Recognition of a rhodanese domain by a nanobody

The target is a rhodanese domain-containing protein: MALGINNSPSIEPEQLEKLIQDGFKLIDVREQDEWNAGHHKSAEHIPMGMITDNMNKFKDSEKYIFVCRSGARSGRVTNFIASQDIESYNLSGGMKELQNFTEKIFNSEGNPGQII

The starting nanobody, numbered sequentially along its chain: QVQLQESGGGLVQAGGSLRLSCAASGTDLEYANMGWYRQAPGKERELVAGINILGGTKYADSVKGRFTISRDNAKNTVYLQMNSLKPEDTAVYYCAVKVVSTVSGRGSYTYWGQGTQVTVSS

Modelled complex:
């Protein structure tokens, strides 16, 4: 249950694979070096600093999950996008937690990746 | 409960400066969009300056170059620095915050402060 009105809308890592199958779009907002080292196979990469320049990618008919390393950066992105009336959720615990729930973490060369 | 308290208004001569403050409780301003609005007698409330969650700012054309919005997350407070004040800036100034619903994943609620009077004499 969400505690307090100041938190981001969130989903848990265990839910991710099901939500992707249901059509939610996973957006990784980490920096390029973090992405290159290891990212979820289904994710699209838009660094947090590029979100406002890429607003045209976000459609009000779609549902988004934002992820960063630990959840702080992606929580702010989530609230920003949600304030534009676009359904958005923060991945609780970030890539740090997610790596314990999936085998789909790859580096940019297509080999098993690492979360840095 | 989200509560906003403006302060820093008053009477100032044209050309002078004022700094408005808006202290928030019940919400973390780091995760919210903030704005300063003003309303002069007989006029519609208008946006003066805004600062979004990601740090982007916007200003009404009538105040660009004279007013600066900023925030201090540690004090959970947003500011409006008003320089080169003109009689036309006379109004009640309101702080507003847009807070995202954590239940639905979209939409927001807008909360308003009670306002602070700014009067600029010629």

All structures and binding changes are computed rather than measured, reflecting how a predictive model judges each variant's interface.

With asparagine in place of the binder's Gly105, predicted affinity decreases sharply. This CDR3 glycine makes a backbone-to-backbone hydrogen bond with target Ser88, whereas the variant cannot be placed reliably. The pairing may need glycine's small size or flexible backbone. The starting design is kept.

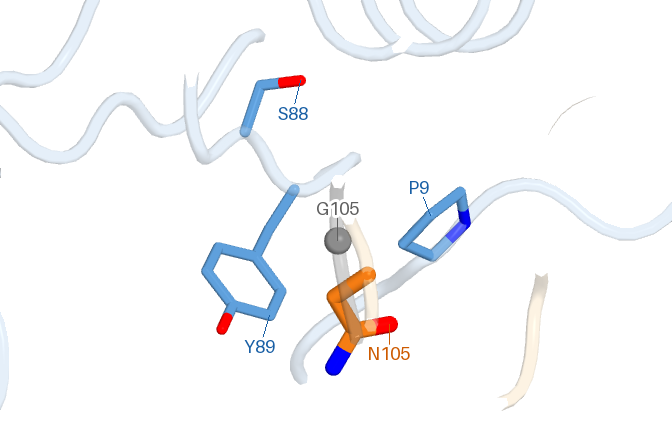
Asparagine (orange) in place of Gly105 (gray), with target Pro9, Ser88 and Tyr89 (blue). Dashes in these pictures mark polar contacts in a single prediction; the text counts only contacts that most of the models share.

Glycines in place of both Ser104 and Arg106 are predicted to be strongly deleterious. Ser104 originally has a backbone hydrogen bond to target Tyr89, and Arg106 lies against the target's acidic Asp85 and Glu87. No dependable binding mode remains, perhaps because a run of glycines leaves CDR3 too mobile.

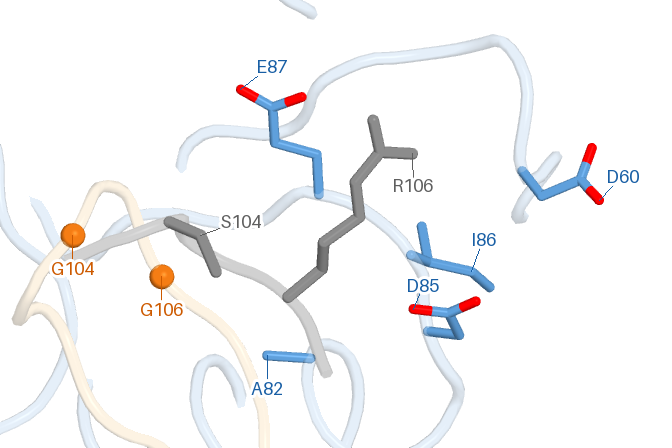
Glycines at 104 and 106, overlaid on the earlier pose, with target Asp85 and Glu87.

A variant with leucine in place of both Ile53 and Gly107 comes out far behind in the prediction. Ile53, in CDR2, rests against target Arg76, Asn79 and Phe80, while Gly107 pairs with the backbone of target Ala82. The new arrangement is uncertain; altered branching or a crowded loop could be responsible.

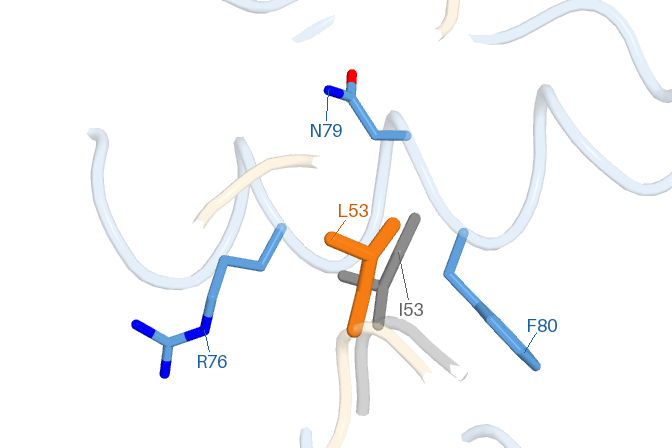
Leucine in place of Ile53, with target Arg76, Asn79 and Phe80.

Threonine in place of Asn33, together with tyrosine in place of Arg106, makes the modelled interaction much weaker. The pair shortens the CDR1 side chain that hydrogen-bonds to target Ser83 and removes a positive charge beside target Asp85 and Glu87. Either might explain why the variant has no settled position.

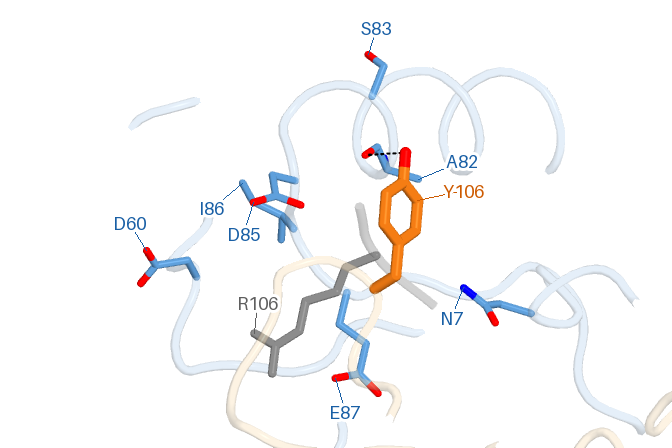
Tyrosine in place of Arg106, with target Asp85 and Glu87.

For glycine in place of Asp28 in CDR1, the predicted effect is strongly negative. The aspartate only grazes target Asn6, yet without it the complex is poorly defined. The contacts do not explain so large a loss.

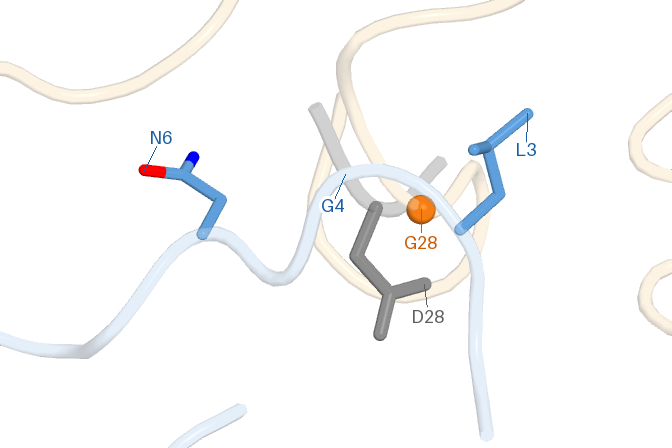
Glycine in place of Asp28, with target Leu3, Gly4 and Asn6.

Phenylalanine in place of Ser101 greatly decreases predicted affinity. This CDR3 serine makes marginal contact with target Pro9, and the variant has no trustworthy placement. A bulky ring may be hard for the loop to accommodate.

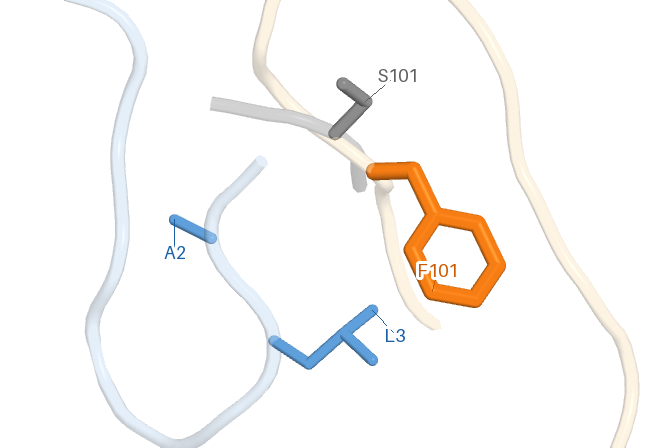
Phenylalanine in place of Ser101, with target Ala2 and Leu3.

Phenylalanine in place of Val99 is predicted to be highly deleterious. The valine has no persistent target contact, so the loss of a clear binding mode may be indirect, through the shape of CDR3.

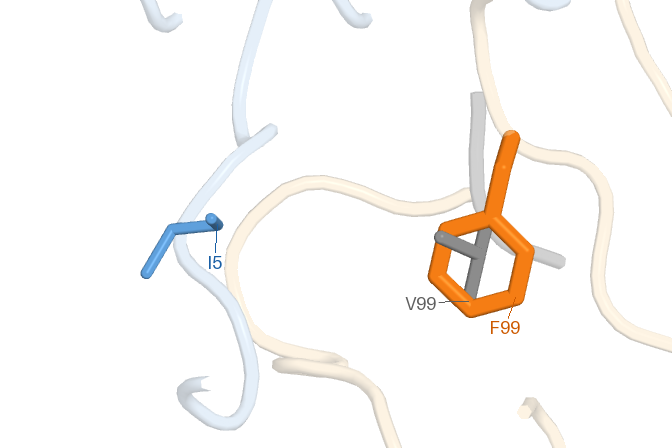
Phenylalanine in place of Val99, with target Ile5.

With tyrosine in place of Thr102, the modelled interaction gets far weaker. The threonine fits against target Asn7 and Ser8, while the tyrosine cannot be located with confidence. This polar patch may suit a compact side chain better.

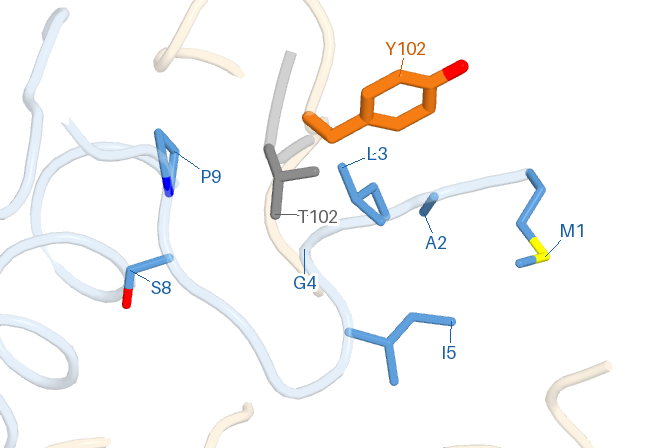
Tyrosine in place of Thr102, with target Ile5, Ser8 and Pro9.

Isoleucine in place of Ala32 and valine in place of Thr102 have a large negative predicted effect. Ala32, in CDR1, has no regular target partner, and valine keeps threonine's shape but lacks its hydroxyl beside target Asn7 and Ser8. Added bulk or lost polarity could underlie the ill-defined complex. The starting sequence remains the best design so far.

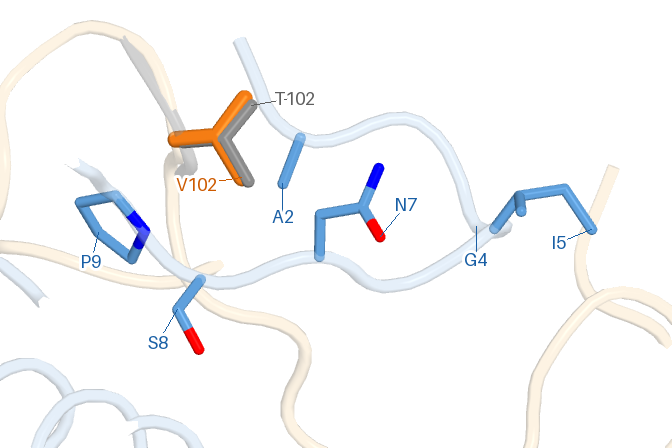
Valine in place of Thr102, with target Asn7, Ser8 and Pro9.

With histidine in place of Asn52 in CDR2, predicted affinity increases. Both residues lie against target Phe80, but an imidazole ring plausibly offers the phenyl ring a broader surface than an amide does. His52 is carried forward in the best design so far.

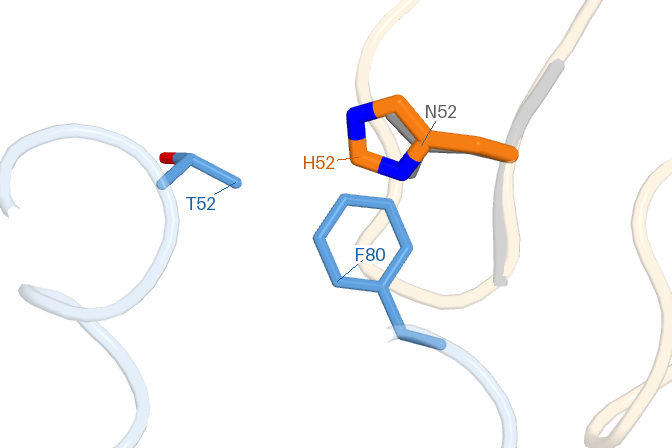
Histidine in place of Asn52, with target Thr52 and Phe80.

Aspartate in place of Ile53, with tyrosine in place of Ser104, comes out far behind in the prediction. Ser104 has no lasting target contact in the His52 design, whereas Ile53 still meets target Arg76, Asn79 and Phe80. The variant docks ambiguously. A carboxylate may suit the phenyl ring poorly, though the tyrosine could also contribute.

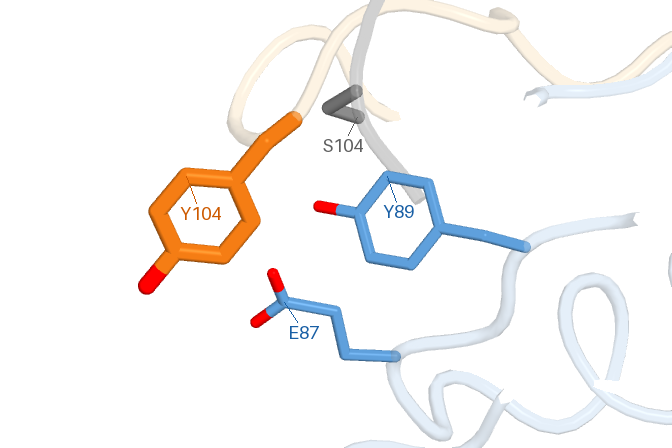
Tyrosine in place of Ser104, overlaid on the earlier pose, with target Glu87 and Tyr89.

Glutamates in place of Gly26 and Ile53 decrease predicted affinity steeply. Gly26, in CDR1, only brushes target Ile5. An acid at 53 could in principle pair with target Arg76, but no reliable complex emerges. Lost nonpolar packing or a strained CDR1 backbone may be the cause.

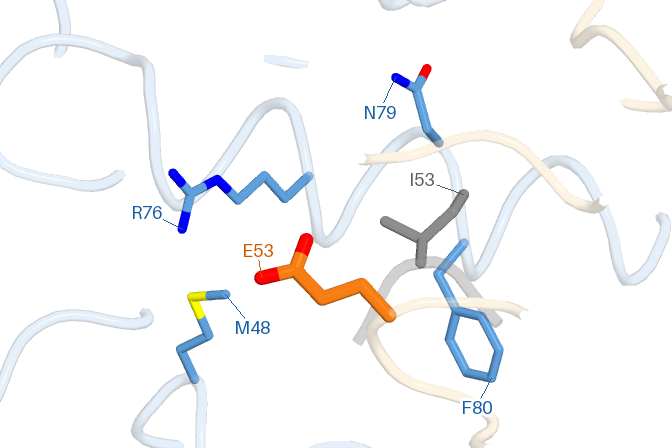
Glutamate in place of Ile53, with target Arg76, Asn79 and Phe80.

Alanine in place of Gly105 and asparagine in place of Gly107 make the modelled interaction weaker. Ala105 touches target Pro9 and Tyr89 but gives up the backbone bond to Ser88. Position 107 loses its faint contact with target Ala82 and Asp85, and binder Arg106 also leaves Asp85. The added side chains appear to shift the loop, and neither is kept.

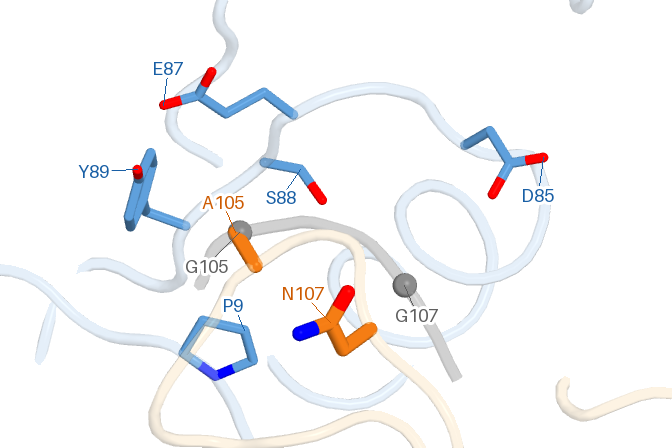
Alanine and asparagine in place of Gly105 and Gly107, with target Pro9, Asp85, Ser88 and Tyr89.

Histidine in place of Tyr31 in CDR1 is predicted to be deleterious. The tyrosine covers target Gly75 and Arg76 and has a backbone hydrogen bond to Asn79. Histidine still meets Arg76 and hydrogen-bonds to Asn79 but misses Gly75, suggesting that the larger ring covers this helix better.

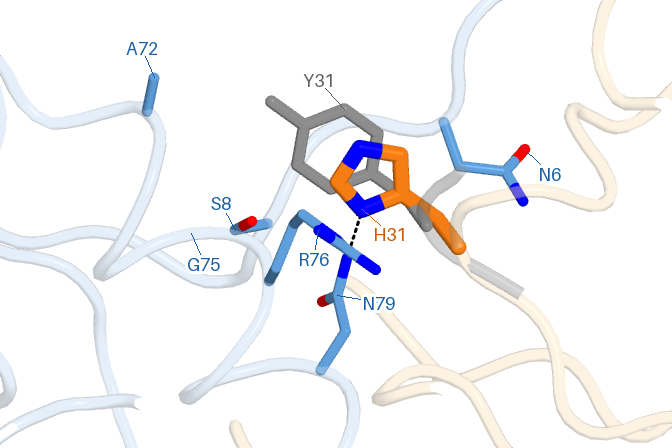
Histidine in place of Tyr31, with target Gly75, Arg76 and Asn79.

For arginine in place of Thr27 with aspartate in place of Leu54, the predicted effect is severely negative. Thr27 scarcely reaches target Ile5, but Leu54 nestles against target Ile51, Arg76 and Phe80. The variant lacks a convincing fit. Burying a charge in this largely hydrophobic patch is probably costly, although that replacement is not tested alone.

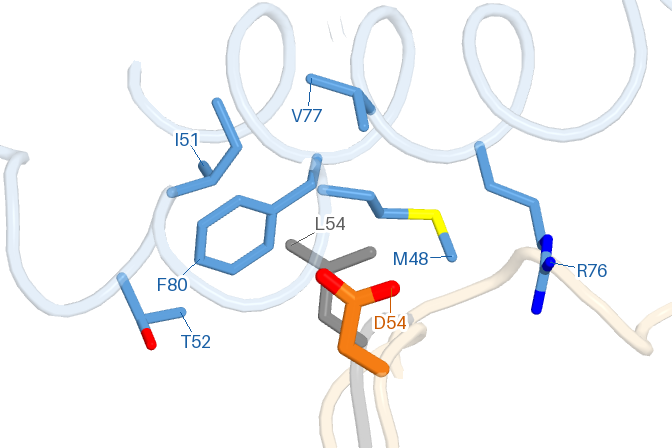
Aspartate in place of Leu54, overlaid on the earlier pose, with target Ile51, Arg76 and Phe80.

With proline in place of Val100 and aspartate in place of Tyr111, predicted affinity decreases greatly. Val100 sits against target Pro9, Asn79, Ala82 and Ser83, while Tyr111 has no consistent target contact. Either proline's constrained backbone or the new charge could distort CDR3, leaving the binding mode unresolved.

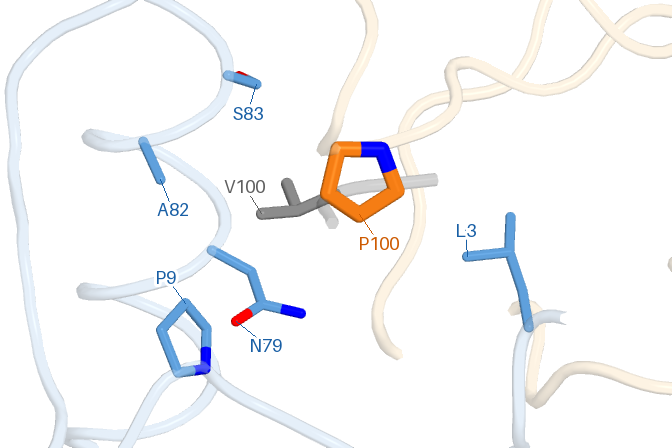
Proline in place of Val100, overlaid on the earlier pose, with target Pro9, Asn79, Ala82 and Ser83.

Tryptophan in place of Gly26 and methionine in place of Ser104 leave the modelled interaction much weaker. Gly26 merely skims target Ile5 and Ser104 has no stable partner, so lost contacts do not account for the variant's uncertain placement.

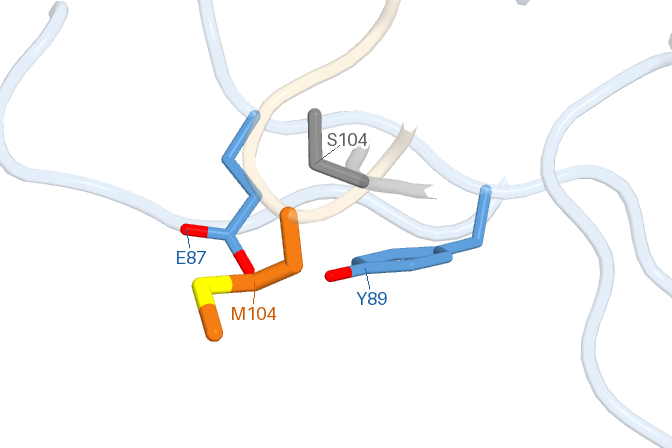
Methionine in place of Ser104, overlaid on the earlier pose, with target Glu87 and Tyr89.

Tryptophans in place of Glu30 and Ile53 come out far behind in the prediction. Glu30 forms a salt bridge with target Arg76, which Ile53 also touches. The variant has no credible docked arrangement, possibly because it loses the charge pair or crowds the helix. The His52 variant remains the best design so far.

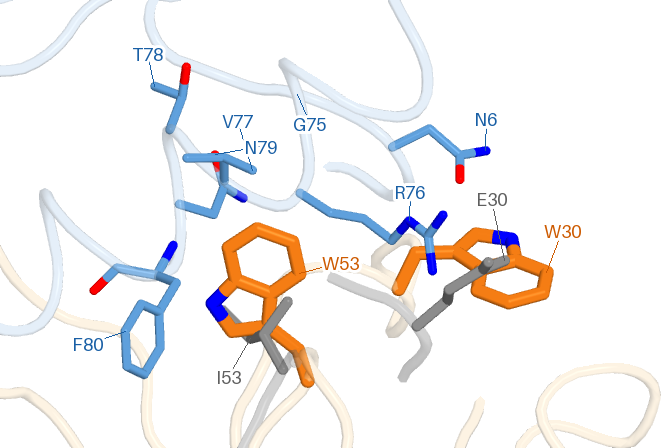
Tryptophans at 30 and 53, overlaid on the earlier pose, with target Arg76, Asn79 and Phe80.

Alanine in place of Met34 in CDR1 and glutamate in place of Tyr109 in CDR3 are together predicted to be beneficial. Neither position holds a steady target contact before or after. Elsewhere, binder Tyr31 gains packing against target Asn79 and binder Lys98 hydrogen-bonds to the backbone of target Ser83, while binder Val100 leaves target Pro9. The loops may settle differently, though neither replacement can be credited alone. Both are kept.

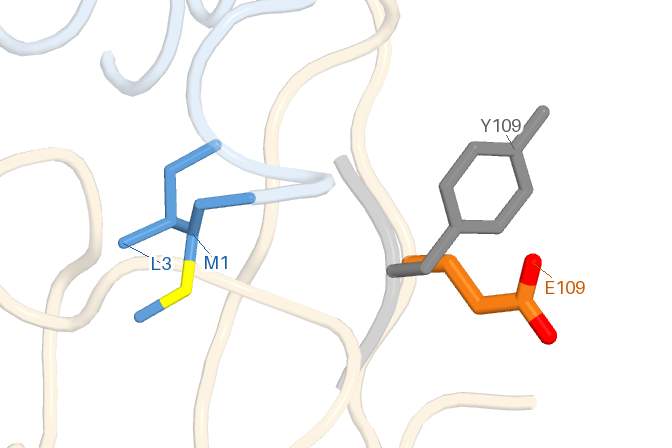
Glutamate in place of Tyr109, with target Met1 and Leu3.

The best design overall carries Ala34, His52 and Glu109. It comes out far ahead of the start in the prediction, with moderate confidence in its interface.

Its sequence is: QVQLQESGGGLVQAGGSLRLSCAASGTDLEYANAGWYRQAPGKERELVAGIHILGGTKYADSVKGRFTISRDNAKNTVYLQMNSLKPEDTAVYYCAVKVVSTVSGRGSETYWGQGTQVTVSS

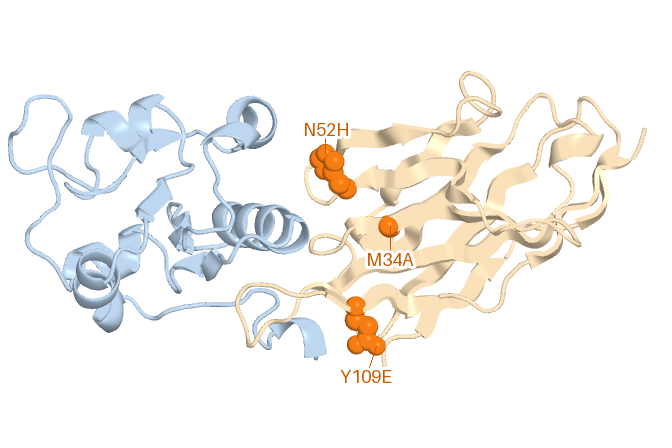
The final complex, with the target pale blue, the binder pale orange and the changed side chains as orange spheres.

The predictions favor a binder that covers the target helix from Gly75 to Ser83. On the binder, this means an acid at 30 for target Arg76, tyrosine rather than histidine at 31, and histidine at 52 with aliphatic Ile53 and Leu54 around target Phe80. Binder Asn33 and Lys98 supply hydrogen bonds to target Ser83, beside the binder's compact, nonpolar Val100. Further along CDR3, the favored design keeps small, polar Thr102 against target Asn7 and Ser8, Ser104 and Gly105 for backbone bonds to the target's Ser88–Tyr89 strand, and basic Arg106 for a salt bridge with target Glu87. Ala34 and Glu109 are favored as a pair, apparently indirectly.

The predictions disfavor aromatic bulk at binder positions 99, 101 and 102, asparagine at 105 and glycine at 28. They also weigh against acids at 53 and 54 and side chains at 107, although that evidence comes only from paired replacements.